Client: My target is a group 1 truncated hemoglobin from Alphaproteobacteria.

Target sequence: MSLYDAVGGDAAVNAAVDLFYEKVLADPILIPFFEGVNMDGQSAKQKAFFTTIFKGDTAGADAYMRRAHKGLVDNKGLSDPHFNAVAGHLQATLQELEVPADLITQIMGAAAGLKNAVLNR

Starting minibinder, 66 residues: ERELTREEFKELLEKEQEKFLKENTDPEAREFDKMIYRTFREMGENTPEKDLRKLLKAYQDKLSFL

Structure prediction before any mutation:
């Protein structure tokens, strides 16, 4: 059983992405990174990313995420407090949706493993 | 402006993937994009046609997770 199936498939991923961005867009330190961003498109990308990762397709995620965040690091000052805030919102989202604690631990471990790639270190 | 049919969405999505793969030589990033492409392909089957252009734009942008 994949993590995707265990969390509840498409319905769970959709709910998590929607709630996640509700929290992110309420956070003043994160809002500047989303200026000019079409949030319907951003949410679709996040759904696709979570779906892919939760199905166990993680090879190359570091390289992809490094490339995807380089501009934010170089030009918008993306750094540790921003990553940590995003991770906190993800954890709060999963808790609020009552995702089992062992699955939350797995998801948060995967997210922490991407930190160096996202921050281009 | 015009809504895409599902067949048009699939054709355009494939062309965008081909463009990405021609333009990007990092083999790990290319492999991950193939998985993302597959996911967008599946999402397109379950997305209302009025929203398929937005879904295609999301794949074209390939923007940051954040």
């Amino acid at each position: 059983m994949s993590l995707y199936d265990a969390v509840g498939g498409d319905a769970a991923v959709n709910a998590a992405v929607d709630l996640f961005y509700e929290k992110v867009l309420a956070d003043p330190i994160l809002i500047p990174f989303f200026e000019g961003v079409n949030m319907d498109g951003q949410s679709a990308k996040q759904k696709a990313f979570f779906t892919t990762i939760f199905k166990g397709d993680t090879a190359g995620a570091d390289a992809y995420m490094r490339r995807a965040h380089k501009g934010l690091v170089d030009n918008k000052g993306l750094s540790d407090p921003h990553f940590n805030a995003v991770a906190g919102h993800l954890q709060a989202t999963l808790q609020e949706l009552e995702v089992p604690a062992d699955l939350i631990t797995q998801i948060m471990g995967a997210a922490a493993g991407l930190k160096n790639a996202v921050l281009n270190r | 402006e015009r809504e895409l049919t599902r067949e048009e969405f699939k054709e355009l999505l494939e062309k965008e993937q081909e463009k990405f793969l021609k333009e990007n030589t990092d083999p790990e990033a290319r492999e991950f994009d193939k998985m993302i492409y597959r996911t967008f392909r599946e999402m397109g089957e379950n997305t209302p046609e009025k929203d398929l252009r937005k879904l295609l734009k999301a794949y074209q942008d390939k923007l940051s997770f954040l």

How does this design sit?

Consultant: The complexes are computer models, so every structure and binding outcome here is predicted rather than measured. The binder's second helix lies along the target, with Phe32 among target residues including Phe49, Ile53 and Tyr64. Binder Arg38, Glu42 and Lys54 form salt bridges with target Asp57, Lys55 and Asp40, respectively, and the binder's tail reaches target His69.

Client: What happens if binder leucine 63 goes to proline?

Consultant: That is predicted to impair binding. This tail leucine only grazes target Lys45 and Ala68, yet the mutant cannot be placed reliably. Proline may restrict the backbone shape the tail needs.

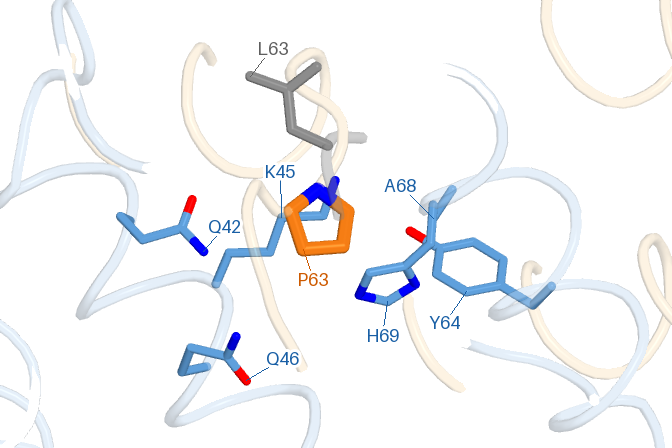
Leucine 63 to proline near target Lys45 and Ala68, with the old side chain gray, the new one orange and target residues blue. The close-ups each come from a single predicted structure, whose polar contacts are dashed; only those that persist from model to model count as bonds in the text.

Client: And asparagine 46 to lysine, in the second helix?

Consultant: The calculation favors it, making this the running best. Asparagine hardly reaches target Asp10, whereas the longer, positive lysine forms a salt bridge with it, the likely source of the gain. Binder Phe32 also picks up target Thr58.

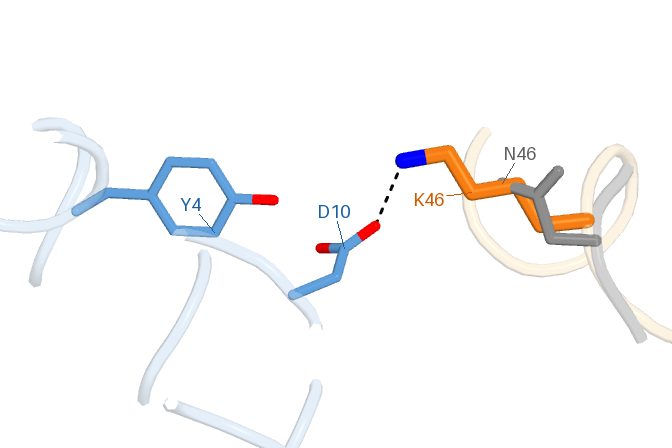
Asparagine 46 to lysine, with target Tyr4 and Asp10.

Client: With Lys46 kept, what about phenylalanine 65 to tryptophan?

Consultant: Predicted binding is essentially unchanged, so phenylalanine stays. In the running best, this tail residue rests against target Tyr21, Phe34 and Val86. Tryptophan instead meets target Lys45, Gln46, Phe49, Tyr64 and Ala68, apparently trading one patch for a comparable one.

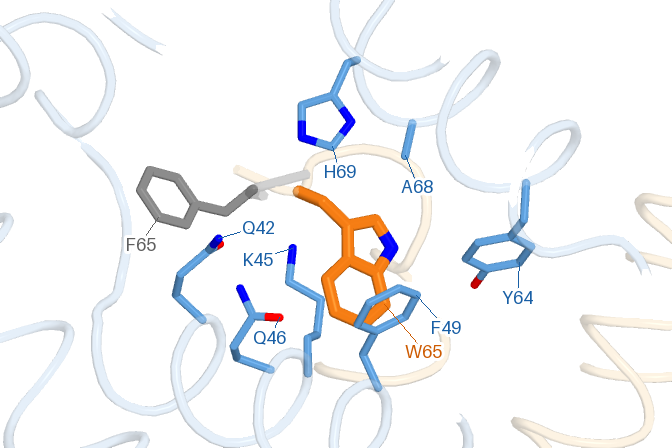
Phenylalanine 65 to tryptophan, with target Lys45, Gln46, Phe49 and Tyr64.

Client: How does glutamate 31 to methionine fare?

Consultant: It is disfavored by the calculation. Either side chain only brushes target Ala59 from the second helix, so local contacts don't explain the result. Elsewhere, the tail's contacts rearrange and binder Ile36 loses target Phe49.

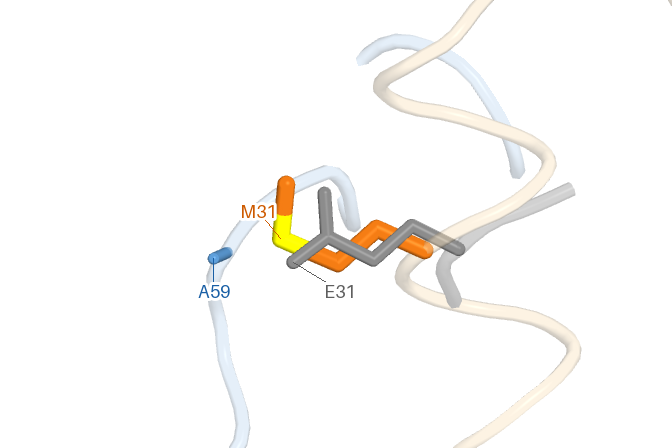
Glutamate 31 to methionine beside target Ala59.

Client: What about its neighbor, phenylalanine 32 to leucine?

Consultant: This mutation is predicted to impair binding severely. The ring fits among target Phe49, Thr52, Ile53, Thr58, Gly60, Ala61 and Tyr64, and with leucine no dependable binding arrangement emerges. Leucine is hydrophobic too, but probably lacks the size and flat shape to fill that pocket.

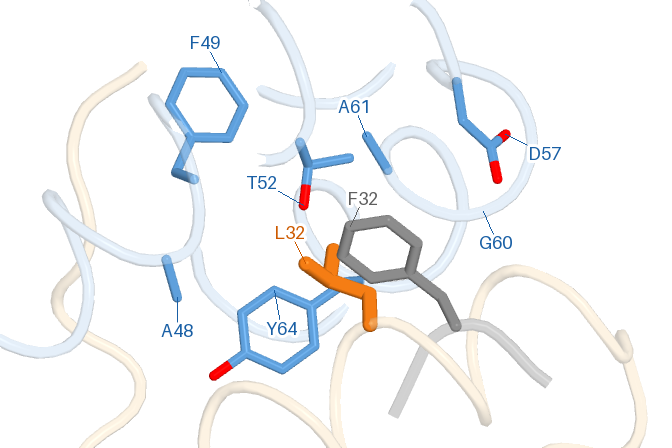
Phenylalanine 32 to leucine, with target Phe49, Thr52 and Tyr64.

Client: Suppose alanine 29 goes to valine and leucine 66 to isoleucine together.

Consultant: The pair is predicted to improve binding greatly, and both join the running best. On the second helix, valine keeps alanine's contact with target Ala63 and adds target Tyr64 and Arg67. At the tail's end, leucine's packing against target His69, Phe83 and Val86 gives way to glancing contacts, and its backbone hydrogen bond to His69 goes. Valine's extra packing is a plausible explanation, but neither mutation appears alone, so the credit stays with the pair.

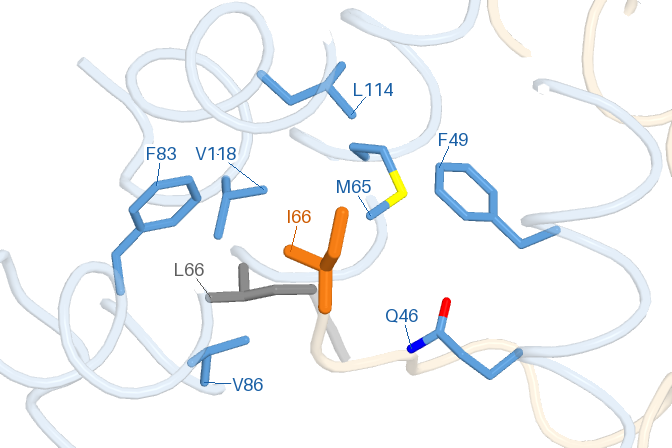
Leucine 66 to isoleucine, with target Gln46, Phe83, Val86 and Val118.

Client: On that background, how about isoleucine 36 to glutamine with lysine 62 to methionine?

Consultant: The calculation disfavors this mutant. In the second helix, isoleucine's packing against target Phe49 and Thr52 is exchanged for a hydrogen bond to Thr52. In the tail, methionine settles against target Lys45 and Tyr64, where lysine has only light contacts. Binder Phe20, Asn24 and Val29 also lose their packing with target Arg67. A polar group on a hydrophobic patch may be costly, though the mutations' effects can't be separated.

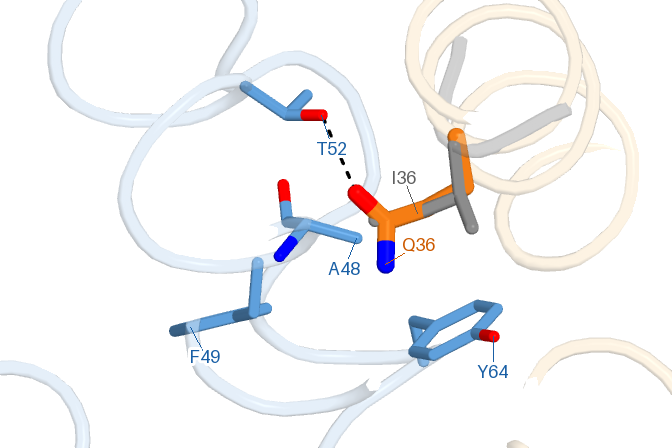
Isoleucine 36 to glutamine, with target Ala48, Phe49, Thr52 and Tyr64.

Client: What does aspartate 33 to leucine do?

Consultant: It is strongly disfavored by the calculation. Aspartate, on the second helix, leans against target Tyr64, while the mutant's placement is uncertain. That contact hardly explains so large an effect; perhaps the carboxylate also supports the binder's own structure.

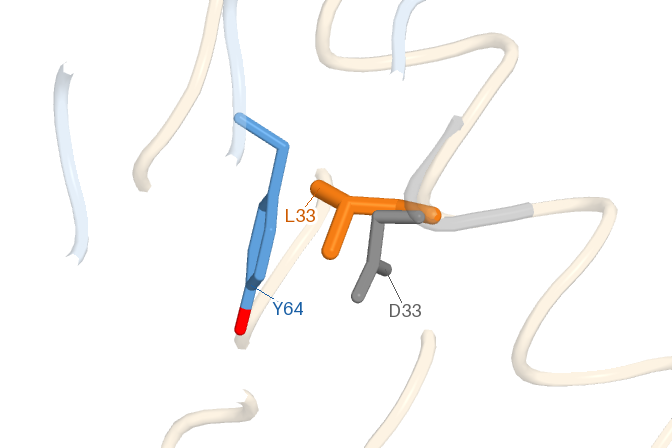
Aspartate 33 to leucine beside target Tyr64.

Client: And phenylalanine 32 to tyrosine?

Consultant: Binding is predicted to be greatly impaired. Tyrosine retains target Thr52, Gly60, Ala61 and Tyr64 but loses Phe49, Ile53 and Thr58, and binder Val29 parts from target Tyr64 and Arg67. The added hydroxyl seems too bulky or too polar for this pocket.

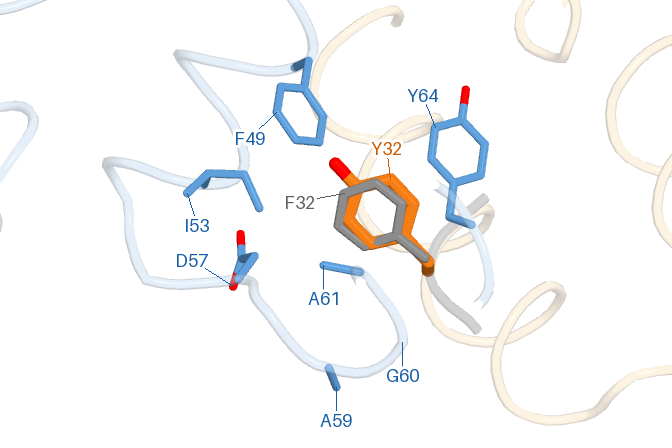
Phenylalanine 32 to tyrosine, with target Phe49, Ile53 and Tyr64.

Client: How about lysine 46 to leucine?

Consultant: That one is disfavored by the calculation. The salt bridge to target Asp10 disappears, and leucine finds no lasting partner on the target. Since lysine outranks both asparagine and leucine, its charge and reach probably matter.

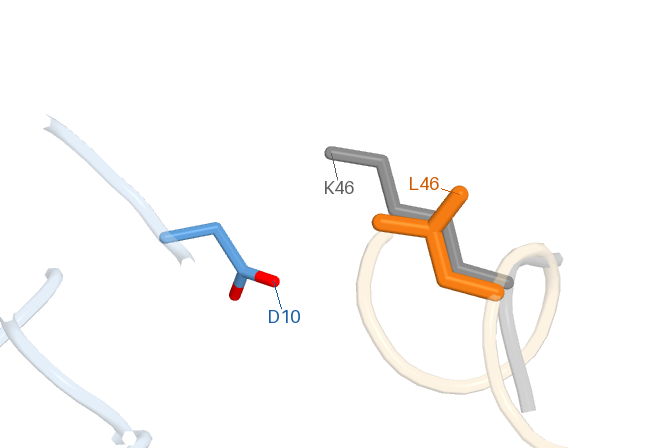
Lysine 46 to leucine, with target Asp10.

Client: In the third helix, what comes of alanine 58 to tryptophan?

Consultant: The prediction is sharply impaired binding. Alanine's methyl group sits against target Gly41, and the tryptophan mutant has no convincing fit. Alanine facing glycine lets helices approach closely, likely leaving no room for a large ring.

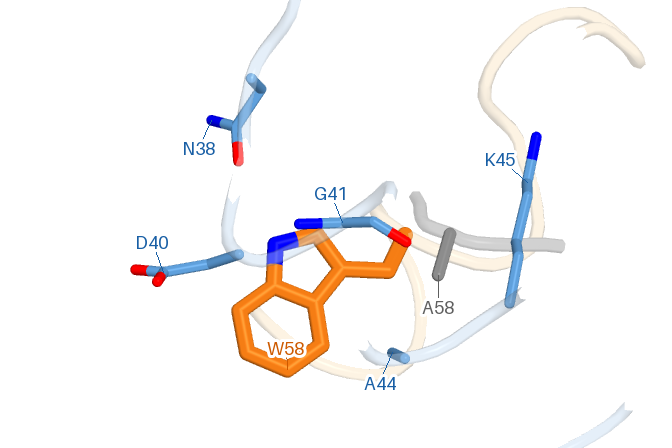
Alanine 58 to tryptophan, with target Asp40, Gly41 and Ala44.

Client: What if aspartate 33 goes to asparagine and isoleucine 66 to arginine?

Consultant: Together they are heavily disfavored by the calculation. Beforehand, aspartate touches target Tyr64 and isoleucine skims target residues including Phe20, Val86 and Val118; afterward, the binder cannot be positioned with confidence. Removing the charge at 33 would fit the leucine result there, but arginine near hydrophobic residues could also be responsible.

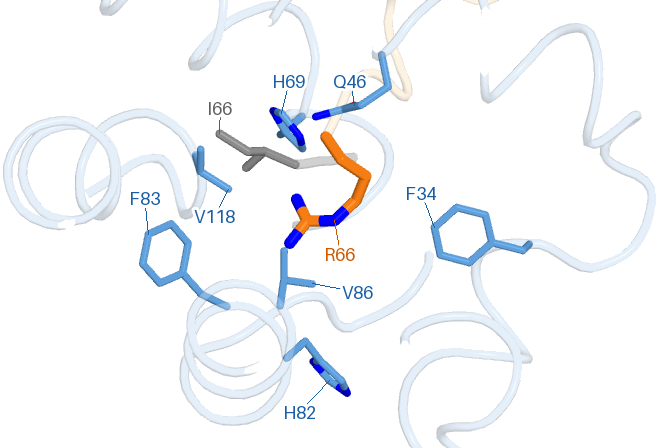
Isoleucine 66 to arginine, with target His69, Phe83, Val86 and Val118.

Client: And asparagine 24 to glutamate, in the loop before the second helix?

Consultant: This is predicted to improve binding and becomes the running best. A hydrogen bond and packing with target Arg67 turn into a salt bridge, suggesting that a negative partner suits that arginine. Binder Ile36 also gains target Ala48 and Tyr64, although binder Val29 loses target Arg67 and binder Asp33 loses target Tyr64.

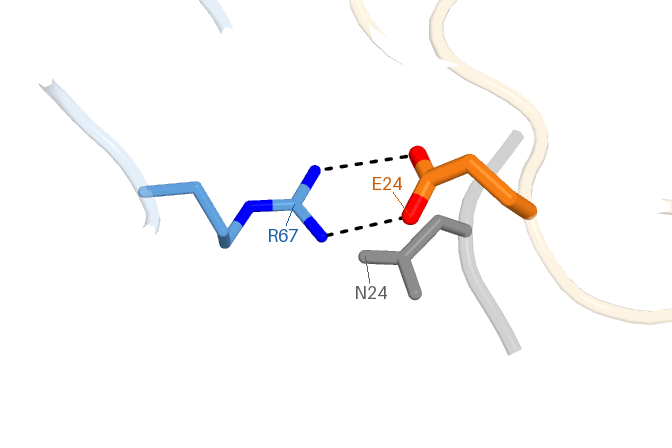
Asparagine 24 to glutamate beside target Arg67.

Client: With Glu24 in place, how does phenylalanine 40 to valine do?

Consultant: The calculation disfavors it. Phenylalanine reaches from the second helix to cover target Ala48, which the shorter valine scarcely meets. Binder Ile36 also trades target Ala48 and Tyr64 for Thr52, so the cost may be looser packing along this stretch.

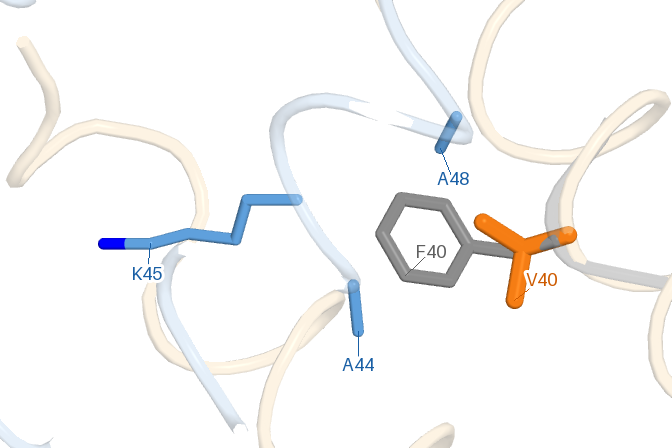
Phenylalanine 40 to valine, with target Ala44, Lys45 and Ala48.

Client: What about glutamate 28 to tryptophan?

Consultant: It is predicted to impair binding substantially. Glutamate, early in the second helix, rests on target Ala63. Tryptophan instead hydrogen-bonds to target Asp57 and occupies much of binder Phe32's pocket, against target Phe49, Thr52 and Tyr64. The binder shifts, with its Phe32 leaving target Thr52 and meeting Ala48. The new contacts apparently fail to repay that displacement.

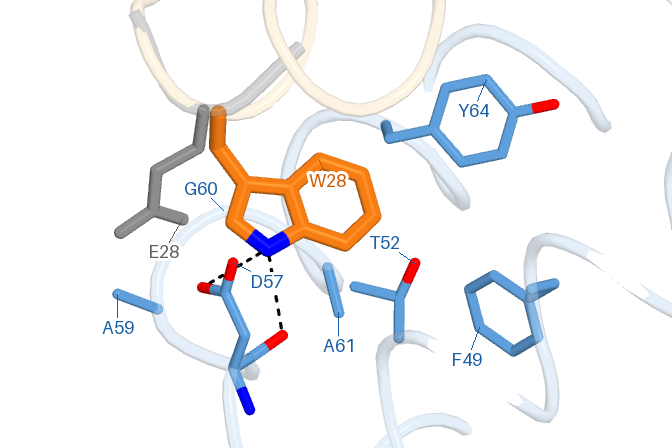
Glutamate 28 to tryptophan near target Phe49, Asp57 and Tyr64, with the earlier binder overlaid on the mutant's pose.

Client: How does methionine 43 to glutamate compare?

Consultant: This mutant is disfavored by the calculation. Methionine, on the second helix, lies against target Ala48. Glutamate gives that up and brings a negative charge near target Asp10, so lost packing and repulsion probably both contribute.

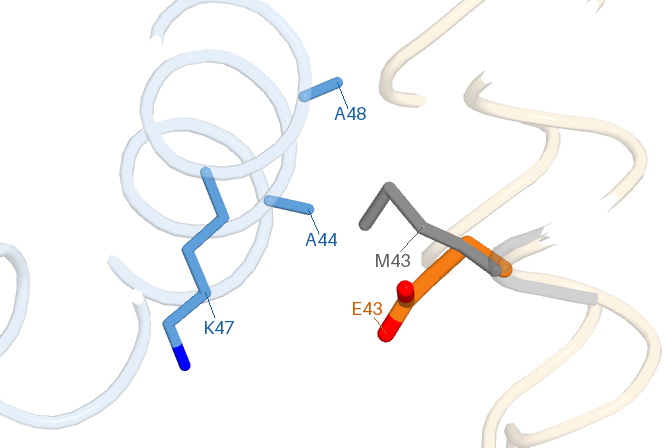
Methionine 43 to glutamate, with target Ala44, Lys47 and Ala48.

Client: And phenylalanine 32 to isoleucine with aspartate 61 to tryptophan?

Consultant: The combination is predicted to impair binding drastically. It removes the ring from the pocket by target Phe49 and Tyr64, and replaces a third-helix residue that makes a backbone hydrogen bond with target Lys45. No trustworthy placement remains. The other mutants at 32 make the missing ring a suspect, but tryptophan may contribute.

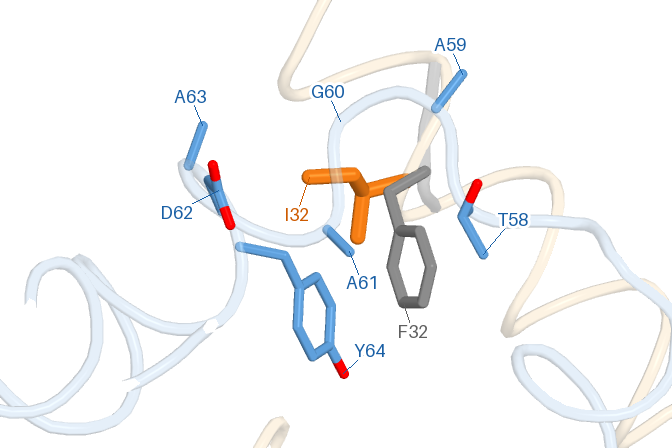
Phenylalanine 32 to isoleucine near target Gly60, Ala61 and Tyr64, with the mutant overlaid on the earlier design's pose.

Client: Which design ranks highest overall?

Consultant: The one combining asparagine 24 to glutamate, alanine 29 to valine, asparagine 46 to lysine and leucine 66 to isoleucine. It is predicted to bind far better than the start, with a confidently modeled interface.

Its sequence: ERELTREEFKELLEKEQEKFLKEETDPEVREFDKMIYRTFREMGEKTPEKDLRKLLKAYQDKLSFI

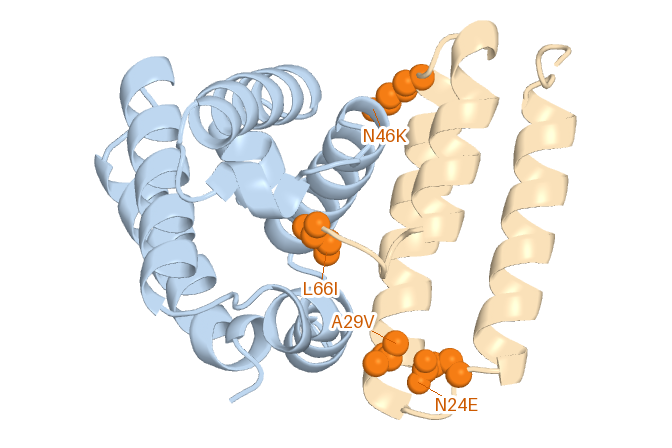
The whole final complex, with the target pale blue, the binder pale orange and side chains that differ from the start as orange spheres.

Client: So what does this target want from a binder?

Consultant: The predictions favor a closely fitted hydrophobic face on the second helix. Its center is binder Phe32, in the pocket lined by target Phe49, Ile53 and Tyr64, supported by sizable nonpolar residues at binder 36, 40 and 43 around target Ala48. Binder Val29 and Ile66 are favored as a pair. At the edges, opposite charges are preferred: binder Glu24 for target Arg67, and binder Lys46 for target Asp10.

The predictions also favor keeping binder Glu31 and Asp33, for less clear reasons, while position 65 accepts phenylalanine or tryptophan. They argue against replacing Phe32 even with similar residues, putting tryptophan at 28 or 58, shrinking 40 to valine, adding a negative charge at 43, or placing proline at 63.